The target is a bacterial ABM domain-containing protein, and the sequence used may be just one domain of it. The site spanned a helical surface, with exposed arginines and hydrophobic side chains, and the edge of a neighbouring β-strand. The binder was a 126-residue nanobody. None of the designs was made or assayed, so all structures and binding effects here are predictions.

Target sequence: MFTVLATLKLQPGKEEEAEAVLQELAARVEAEEPGTLAYIFHRVQNEPTRIVVFEVYRDEGAFDAHRRGVLREFLGRLGPLLDSGSTKIEVLERIAGFQRS

Starting nanobody: QVQLVESGGGLVQPGGSLRLSCAASGSNSGFYGQGWYRQAPGKQRELVAHIYDDGGLDYADSVKGRFTISRDNAKNTVYLQMNSLKPEDTAVYYCNEATLYRDPSNPGIYYLKFSWGQGTQVTVSS

Folding the sequences together gives this model.
């Protein structure tokens, strides 16, 4: 498994537009990327510009397929909606836990 | 920090051509994509064309067949050849670069960063 946590910073005042694009992105990933096992967007409570994304890929190759496939198609629409700073991406190693189906 | 310098904008008649250039400097090792966006007065910034680290291309439907993006990897410079220009192509054109780079202090952390140029005006008017 290849697990990442991404933290996005949205441009102030573009939160609703950005969320709509992210919802469309999530739907496309679900439909088209069988190697993407989890792809979950969260807004931090009371912080409308902060989005946290939990992502689980079958392997690093599936992550590469995501970034060269569906994600790439959305970069042009997302770029103007994000803060010009940086999206932080943390590669995670699971030490314990479960996910109920 | 990536610095982006656009050039090549100007005034042109309908049906004319322009070639935009965007040189990137101060880059790190994580080049992911580079391209052009435009913003007309009162409108939102929209994608025009993008080229990626593997050579993949993306164009807005409104410019397909008229505009061509290319990149000189050795110079970290992207070009936009704009042919058959129309009045609706009038906008400020912004260069963009996406980089994915590793935190030098923490190898388990990457950053995806979007950098923007200051823009170059393209005006298509008779």
């Amino acid at each position: 498994m290849f697990t990442v946590l991404a933290t996005l910073k949205l441009q102030p005042g573009k939160e609703e537009e950005a969320e709509a694009v992210l919802q469309e992105l999530a739907a496309r990933v679900e439909a088209e990327e069988p190697g993407t096992l989890a792809y979950i967007f969260h807004r931090v409570q009371n912080e409308p510009t902060r989005i946290v994304v939990f992502e689980v890929y079958r392997d690093e190759g599936a992550f590469d397929a995501h970034r060269r496939g569906v994600l790439r198609e959305f970069l042009g629409r997302l770029g103007p909606l994000l803060d010009s700073g940086s999206t932080k991406i943390e590669v995670l190693e699971r030490i314990a836990g479960f996910q109920r189906s | 920090q990536v610095q982006l310098v656009e050039s090549g904008g100007g005034l042109v008649q309908p049906g004319g051509s322009l070639r935009l250039s965007c040189a990137a400097s101060g880059s790190n090792s994580g080049f992911y994509g580079q391209g052009w966006y435009r913003q007309a007065p009162g409108k939102q910034r929209e994608l025009v064309a993008h080229i990626y680290d593997d050579g993949g291309l993306d164009y807005a439907d409104s410019v397909k067949g008229r505009f061509t993006i290319s990149r000189d990897n050795a110079k970290n410079t992207v070009y936009l050849q704009m042919n058959s220009l129309k009045p609706e192509d009038t906008a400020v054109y912004y260069c963009n670069e996406a980089t994915l780079y590793r935190d030098p202090s923490n190898p388990g952390i990457y950053y995806l960063k979007f950098s923007w140029g200051q823009g170059t005006q393209v005006t298509v008017s008779s």

Numbering is sequential along each chain and follows no antibody scheme. At the start, the nanobody's CDR3 paired its backbone with target T87, I89 and V91. CDR1 and CDR2 faced target R67, R68 and R72, while framework residues covered target G76, G79 and P80. Each step changed the nanobody and was compared with the baseline, the best design up to that point.

The first step, G108A, changed a CDR3 glycine whose backbone hydrogen-bonded to that of target V91. Predicted binding was essentially unchanged, and the starting design remained the baseline. Alanine kept the bond, suggesting that glycine's flexibility was not needed here, although framework Y37 lost its hydrogen bond to target G76.

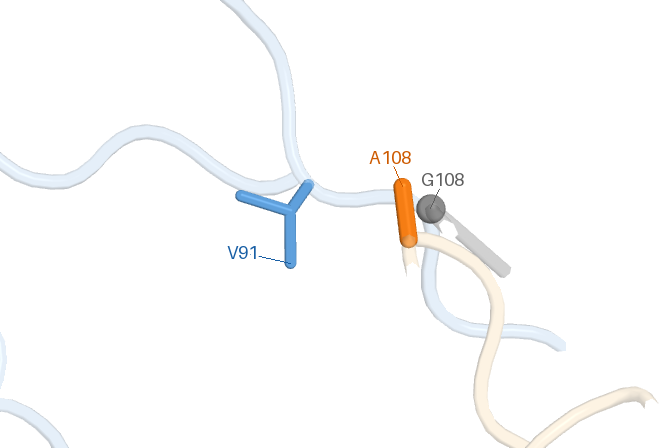
G108A beside target V91, with the old side chain in gray, the new one in orange and target residues in blue. Only one of the repeated predictions is pictured each time, with dashes for its possible hydrogen bonds; the text goes by what most predictions agree on, which may be fewer bonds.

Y32F/D54T/I109F altered all three CDRs. Y32 had hydrogen-bonded to the backbone of target R67 and lain against R67 and L75, D54 had formed salt bridges with target R68 and R72, and I109 had rested on target K88. Predicted affinity decreased, and the changes were dropped. F32 and F109 added contacts with target R72 and E90 respectively, but the tyrosine's hydrogen bond was gone and T54 only grazed R72. The lost polar bonds may have outweighed the extra packing, though no single change could be blamed.

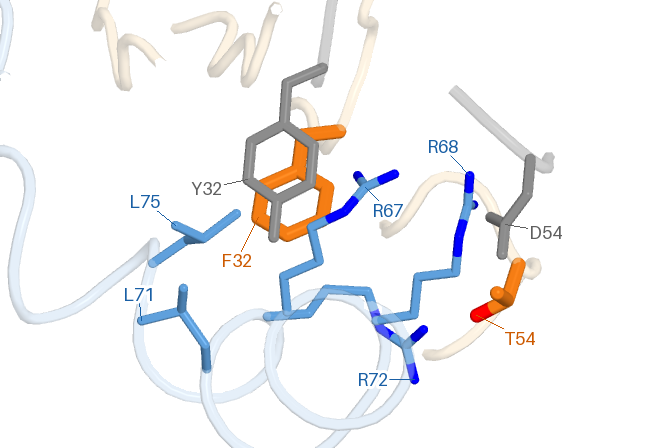
Y32F and D54T with target R67, R68, R72 and L75.

L100I rearranged a CDR3 side chain that had only brushed target I89. The predicted effect was neutral, leaving the baseline in place. Isoleucine brushed target R67 instead, so neither isomer seemed to reach far enough to pack well.

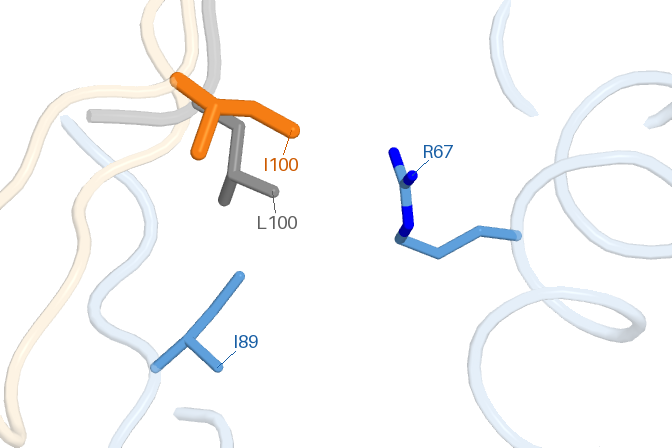
L100I with target R67 and I89.

Next, I109W put a large ring where isoleucine had lain against target K88. The modelled interface deteriorated, and isoleucine stayed. Tryptophan reached both K88 and E90, and the nanobody's Y110 gained contacts with target E60 and I89. These gains do not explain the decline, but they show that touching more of the target need not help.

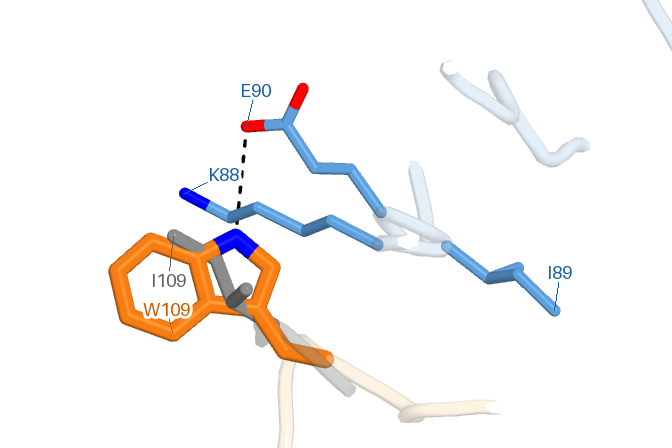
I109W with target K88, I89 and E90.

G108M/Y110I changed two residues that paired with the target strand, G108 with V91 and Y110 with I89; the tyrosine ring also lay on V91. Predicted affinity held about level, and the pair was not adopted. Both backbone bonds survived, while M108 covered V91 and I110 leaned on I89. Main-chain pairing probably made these positions tolerant of other hydrophobic side chains.

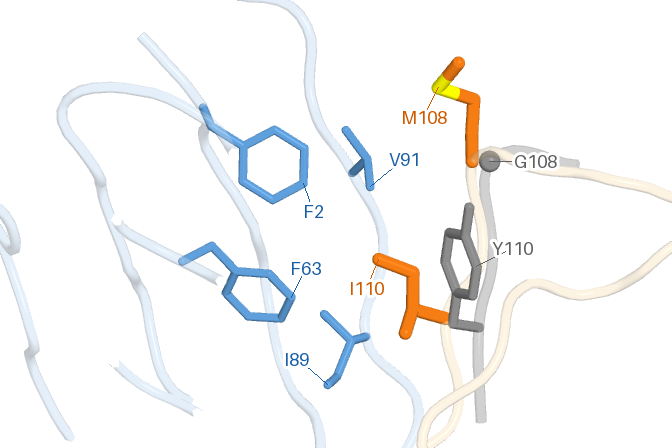
G108M and Y110I with target F63, I89 and V91.

I109G/K113T/F114S shortened three CDR3 side chains. I109 had contacted target K88, K113 had skimmed target S84 to S86, and F114 had nestled against target L75, G79 and L82. Predicted binding was sharply reduced, so the baseline stood. All three replacements made only glancing contact. Taking the phenylalanine off its hydrophobic patch was a plausible main cause, although it was never tested alone.

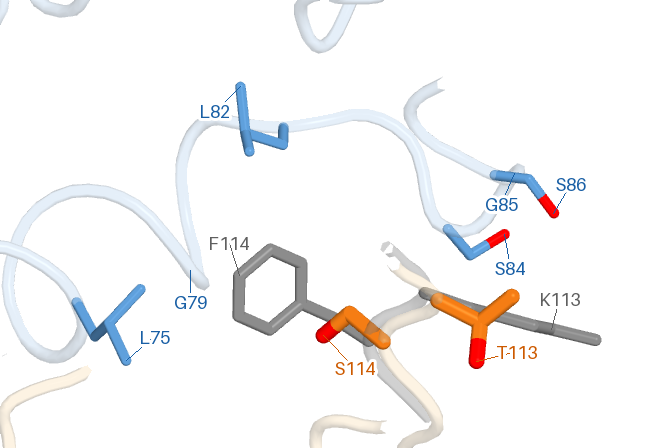
K113T and F114S with target L75, G79, L82 and S84 to S86.

L100F returned to the leucine that had hardly reached target I89. Predicted affinity increased, and this design became the baseline. The ring settled against target F63, R67 and I89, apparently filling space that leucine and isoleucine had left open. An aromatic face suits such a spot, since it can meet both hydrophobic residues and the long side chain of an arginine. The gain came even though Y37 again lost its hydrogen bond to target G76.

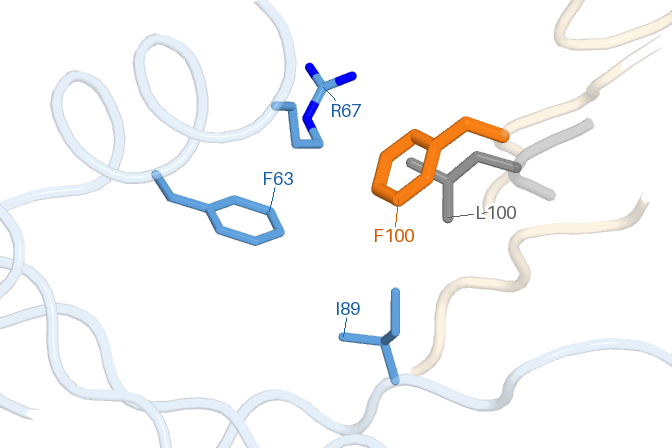
L100F with target F63, R67 and I89.

In D53Y/D54E/L112D, the two CDR2 aspartates had been salt-bridged to target R68, D54 also to R72, and L112 had paired with the backbone of target T87. The predicted effect was strongly negative, and the set was discarded. Y53 found no lasting partner, and E54 scarcely reached R72 despite keeping the charge. D112 retained the backbone bond, bridged to target R67 and lay against I89, while Y32 lost its bond to R67's backbone. Placing a carboxylate beside a hydrophobic surface may have been costly, as may losing the CDR2 salt bridges.

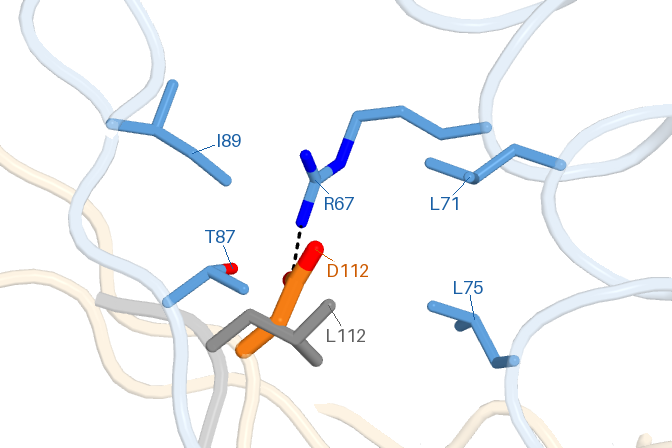
L112D with target R67, L71, L75, T87 and I89.

Y52F/T99L removed two hydroxyls. Y52 in CDR2 had lain against target R72 and hydrogen-bonded to its backbone, whereas T99 in CDR3 had no consistent target contact. The modelled interface improved, and both changes were carried forward. F52 kept the packing without the hydrogen bond, and L99 stayed clear of the target. The contacts offer no clear reason for the gain; the hydroxyl may not have repaid the cost of shedding water, or leucine may have supported the loop.

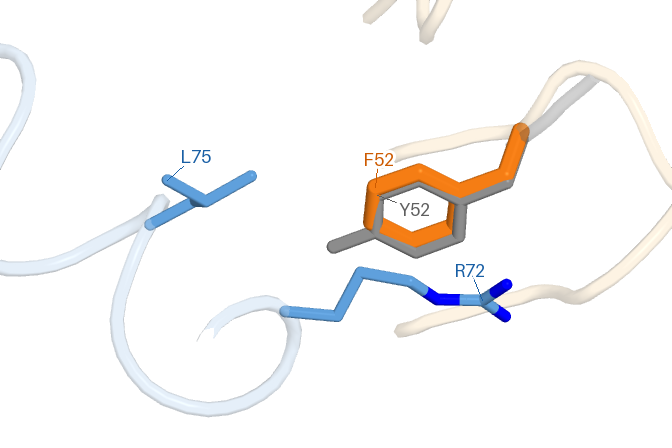
Y52F with target R72 and L75.

N28T/F31L/S105D involved two CDR1 residues and one in CDR3, none in regular contact with the target. Predicted binding stayed about the same, as did the baseline. The replacements also stayed off the target, which fits the lack of effect.

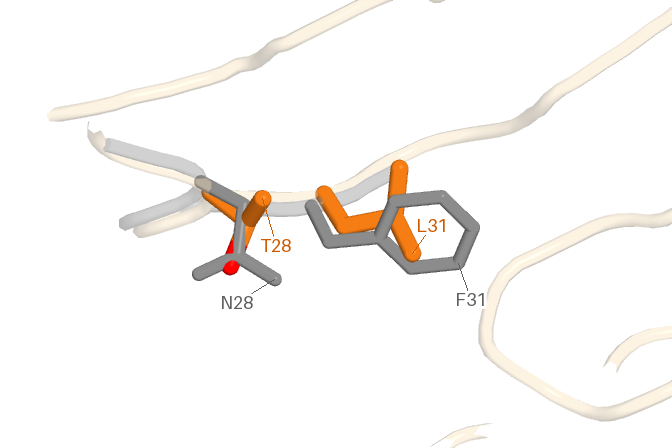
N28T and F31L, with no target residue near enough to be drawn.

F100Q put an amide in place of the ring that lay against target F63 and R67. Predicted affinity decreased steeply, and phenylalanine was retained. Glutamine hydrogen-bonded to R67 but no longer packed against F63, evidently a poor exchange for the buried aromatic surface.

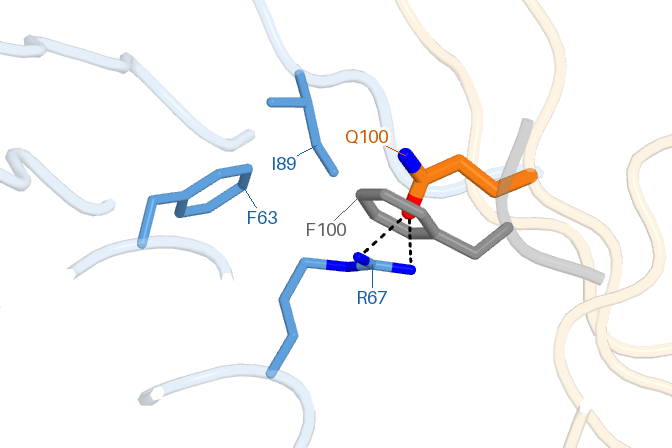
F100Q with target F63, R67 and I89.

F100D then tried a negative charge in place of that same ring against target F63 and R67. The predicted effect was negative, and the baseline held. Aspartate formed a salt bridge with R67 but left F63 uncovered. The charge pairing may explain why it lost less than glutamine, yet it did not make up for the ring.

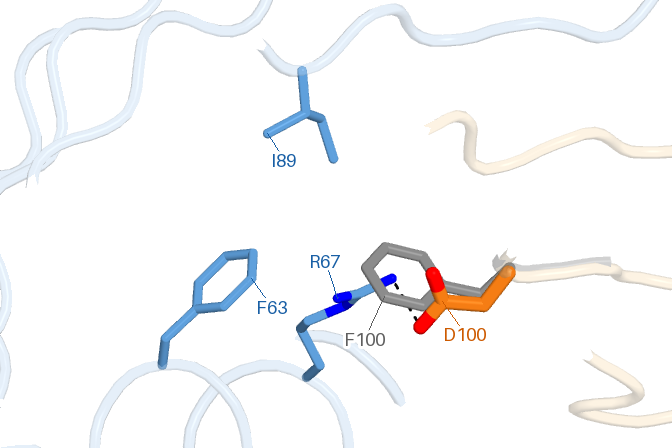
F100D with target F63, R67 and I89.

F100Y/Y110G added a hydroxyl to the ring contacting target F63 and R67, and removed the side chain lying on target V91. The modelled interface deteriorated, so neither change was kept. Y100 still packed against F63 and R67 and reached I89, while G110 kept only its backbone bond to I89. Farther away, F114 and W116 lost contact with target L82 and P80. The missing side chain at 110 was a likely cause, but a penalty for the hydroxyl could not be excluded.

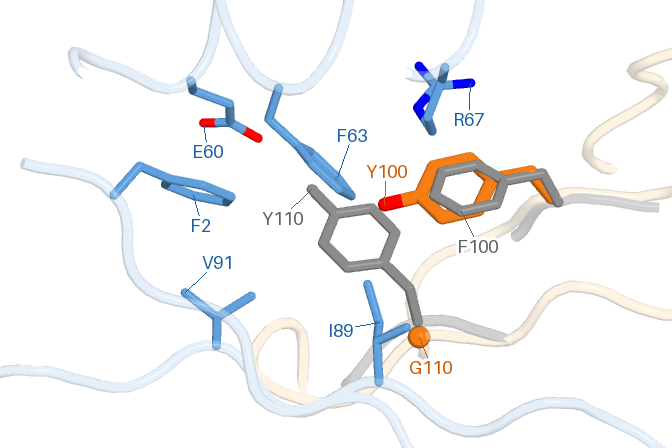
F100Y and Y110G with target F63, R67, I89 and V91.

D53V/G108L replaced the aspartate bridged to target R68 and the glycine paired with target V91. There was no appreciable change in predicted affinity, and the baseline was kept. V53 left the target and D54 also let go of R68, while L108 maintained the backbone bond and added packing on V91. Either the R68 salt bridges were worth little, or new packing offset their loss.

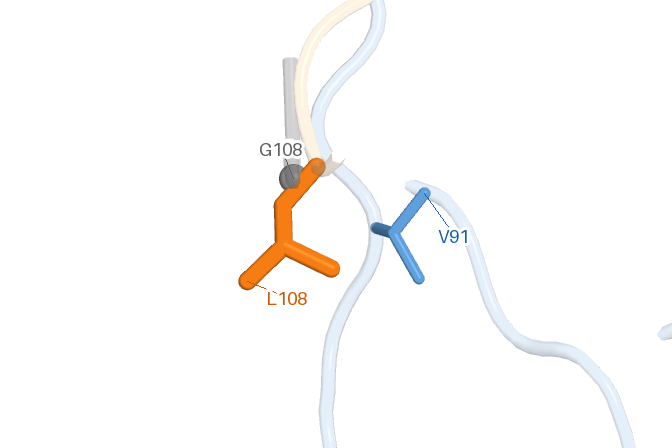
G108L beside target V91.

N28T was next tried alone, at a CDR1 position that had stayed away from the target. Predicted binding was unchanged, and asparagine remained. Threonine made no lasting contact either. The bridge from D54 to target R68 vanished again, a further sign that it contributed little.

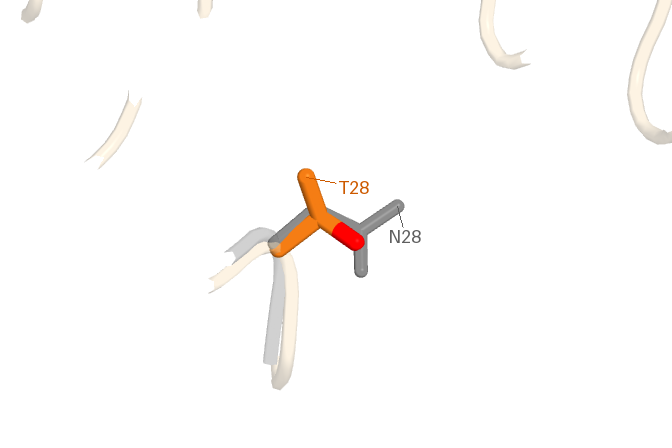
N28T, with no target residue within drawing range.

F100N/Y111W changed the ring against target F63 and R67 and the tyrosine lying over target S86 and K88. Predicted affinity decreased, and the pair was set aside. N100 hydrogen-bonded to R67 and rested against it but lost F63, while W111 shifted onto T87 and K88. This matched the other small polar replacements at 100, although tryptophan's share was unknown.

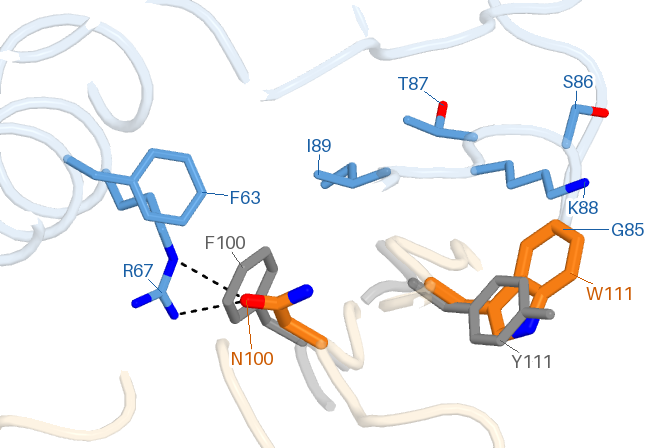
F100N and Y111W with target F63, R67 and S86 to I89.

F31L/S105D/Y111F combined two positions that lacked stable target contacts with the tyrosine over target S86 and K88. The predicted effect was strongly positive, and all three entered the baseline. L31 now packed against target R67 and R68, F111 kept the tyrosine's partners, and D105 stayed off the target. The nanobody's F100 also reached target L71, and Y110 gained F63 and I89, while both salt bridges to R68 disappeared. Closer hydrophobic packing probably drove the gain. Because F31L and S105D had made no difference alongside N28T, the result pointed to Y111F or to its combination with them.

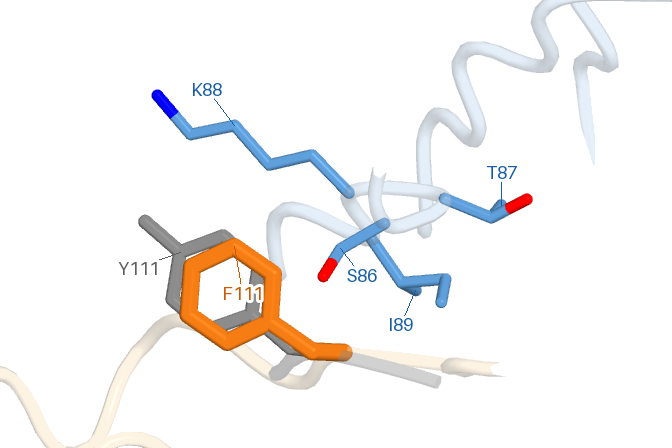
Y111F with target S86, T87, K88 and I89.

L31F/F52Y restored two starting residues, replacing the leucine against target R67 and R68 and the phenylalanine against target R72. Predicted binding was greatly reduced, and the baseline stood. Y52 regained its hydrogen bond to R72's backbone and D53 its bridge to R68, but F31 came away from the target. F100 lost target L71, Y110 lost F63, and the nanobody's R102 lost a salt bridge to target E60. At least one of L31 and F52 therefore seemed to matter, perhaps by allowing CDR3 to sit closely.

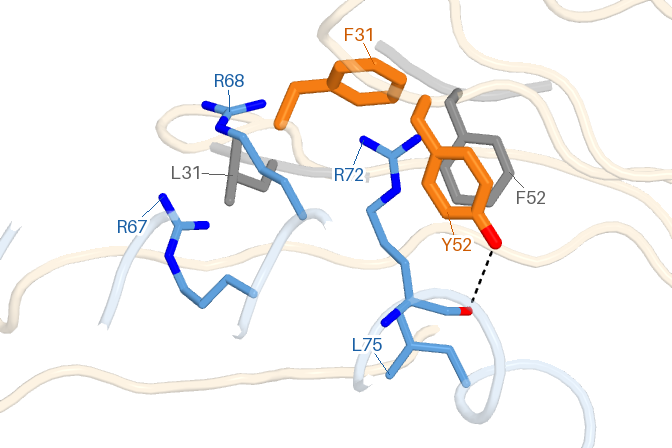
L31F and F52Y with target R67, R68, R72 and L75.

The best design overall carried F31L/Y52F/T99L/L100F/S105D/Y111F. Its modelled interface was confidently predicted and greatly improved over the start.

Final nanobody: QVQLVESGGGLVQPGGSLRLSCAASGSNSGLYGQGWYRQAPGKQRELVAHIFDDGGLDYADSVKGRFTISRDNAKNTVYLQMNSLKPEDTAVYYCNEALFYRDPDNPGIYFLKFSWGQGTQVTVSS

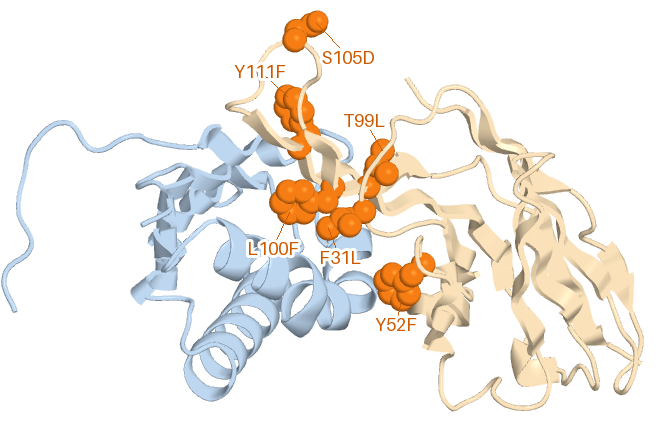
The final complex, with the target in pale blue, the nanobody in pale orange and side chains that differ from the start as orange spheres.

For this target, the predictions favored hydrophobic packing around a backbone-paired CDR3. The clearest preference was for phenylalanine at nanobody position 100, against target F63, R67, L71 and I89. Leucine and isoleucine appeared too small there, and glutamine or aspartate did worse despite bonding to R67. The favored design paired the backbones of 108, 110 and 112 with target V91, I89 and T87, with tyrosine at 110 and leucine at 112; position 108 tolerated several side chains. It covered target L75, G79, P80 and L82 with F114 and W116, and placed L31, F52 and F111 against target R67/R68, R72 and S86/K88, although those residues were only tested in combinations.

Among the polar contacts, the best design kept Y32 bonded to target R67's backbone, Q44 to E17, D54 to R72 and R102 to E60, whereas the salt bridges to R68 appeared dispensable. The predictions argued against tryptophan at 109 and, less directly, against stripping the side chain at 110 or 114 or putting a charge at 112. Above all, they disfavored trading well-placed hydrophobic surface for a hydrogen bond or salt bridge.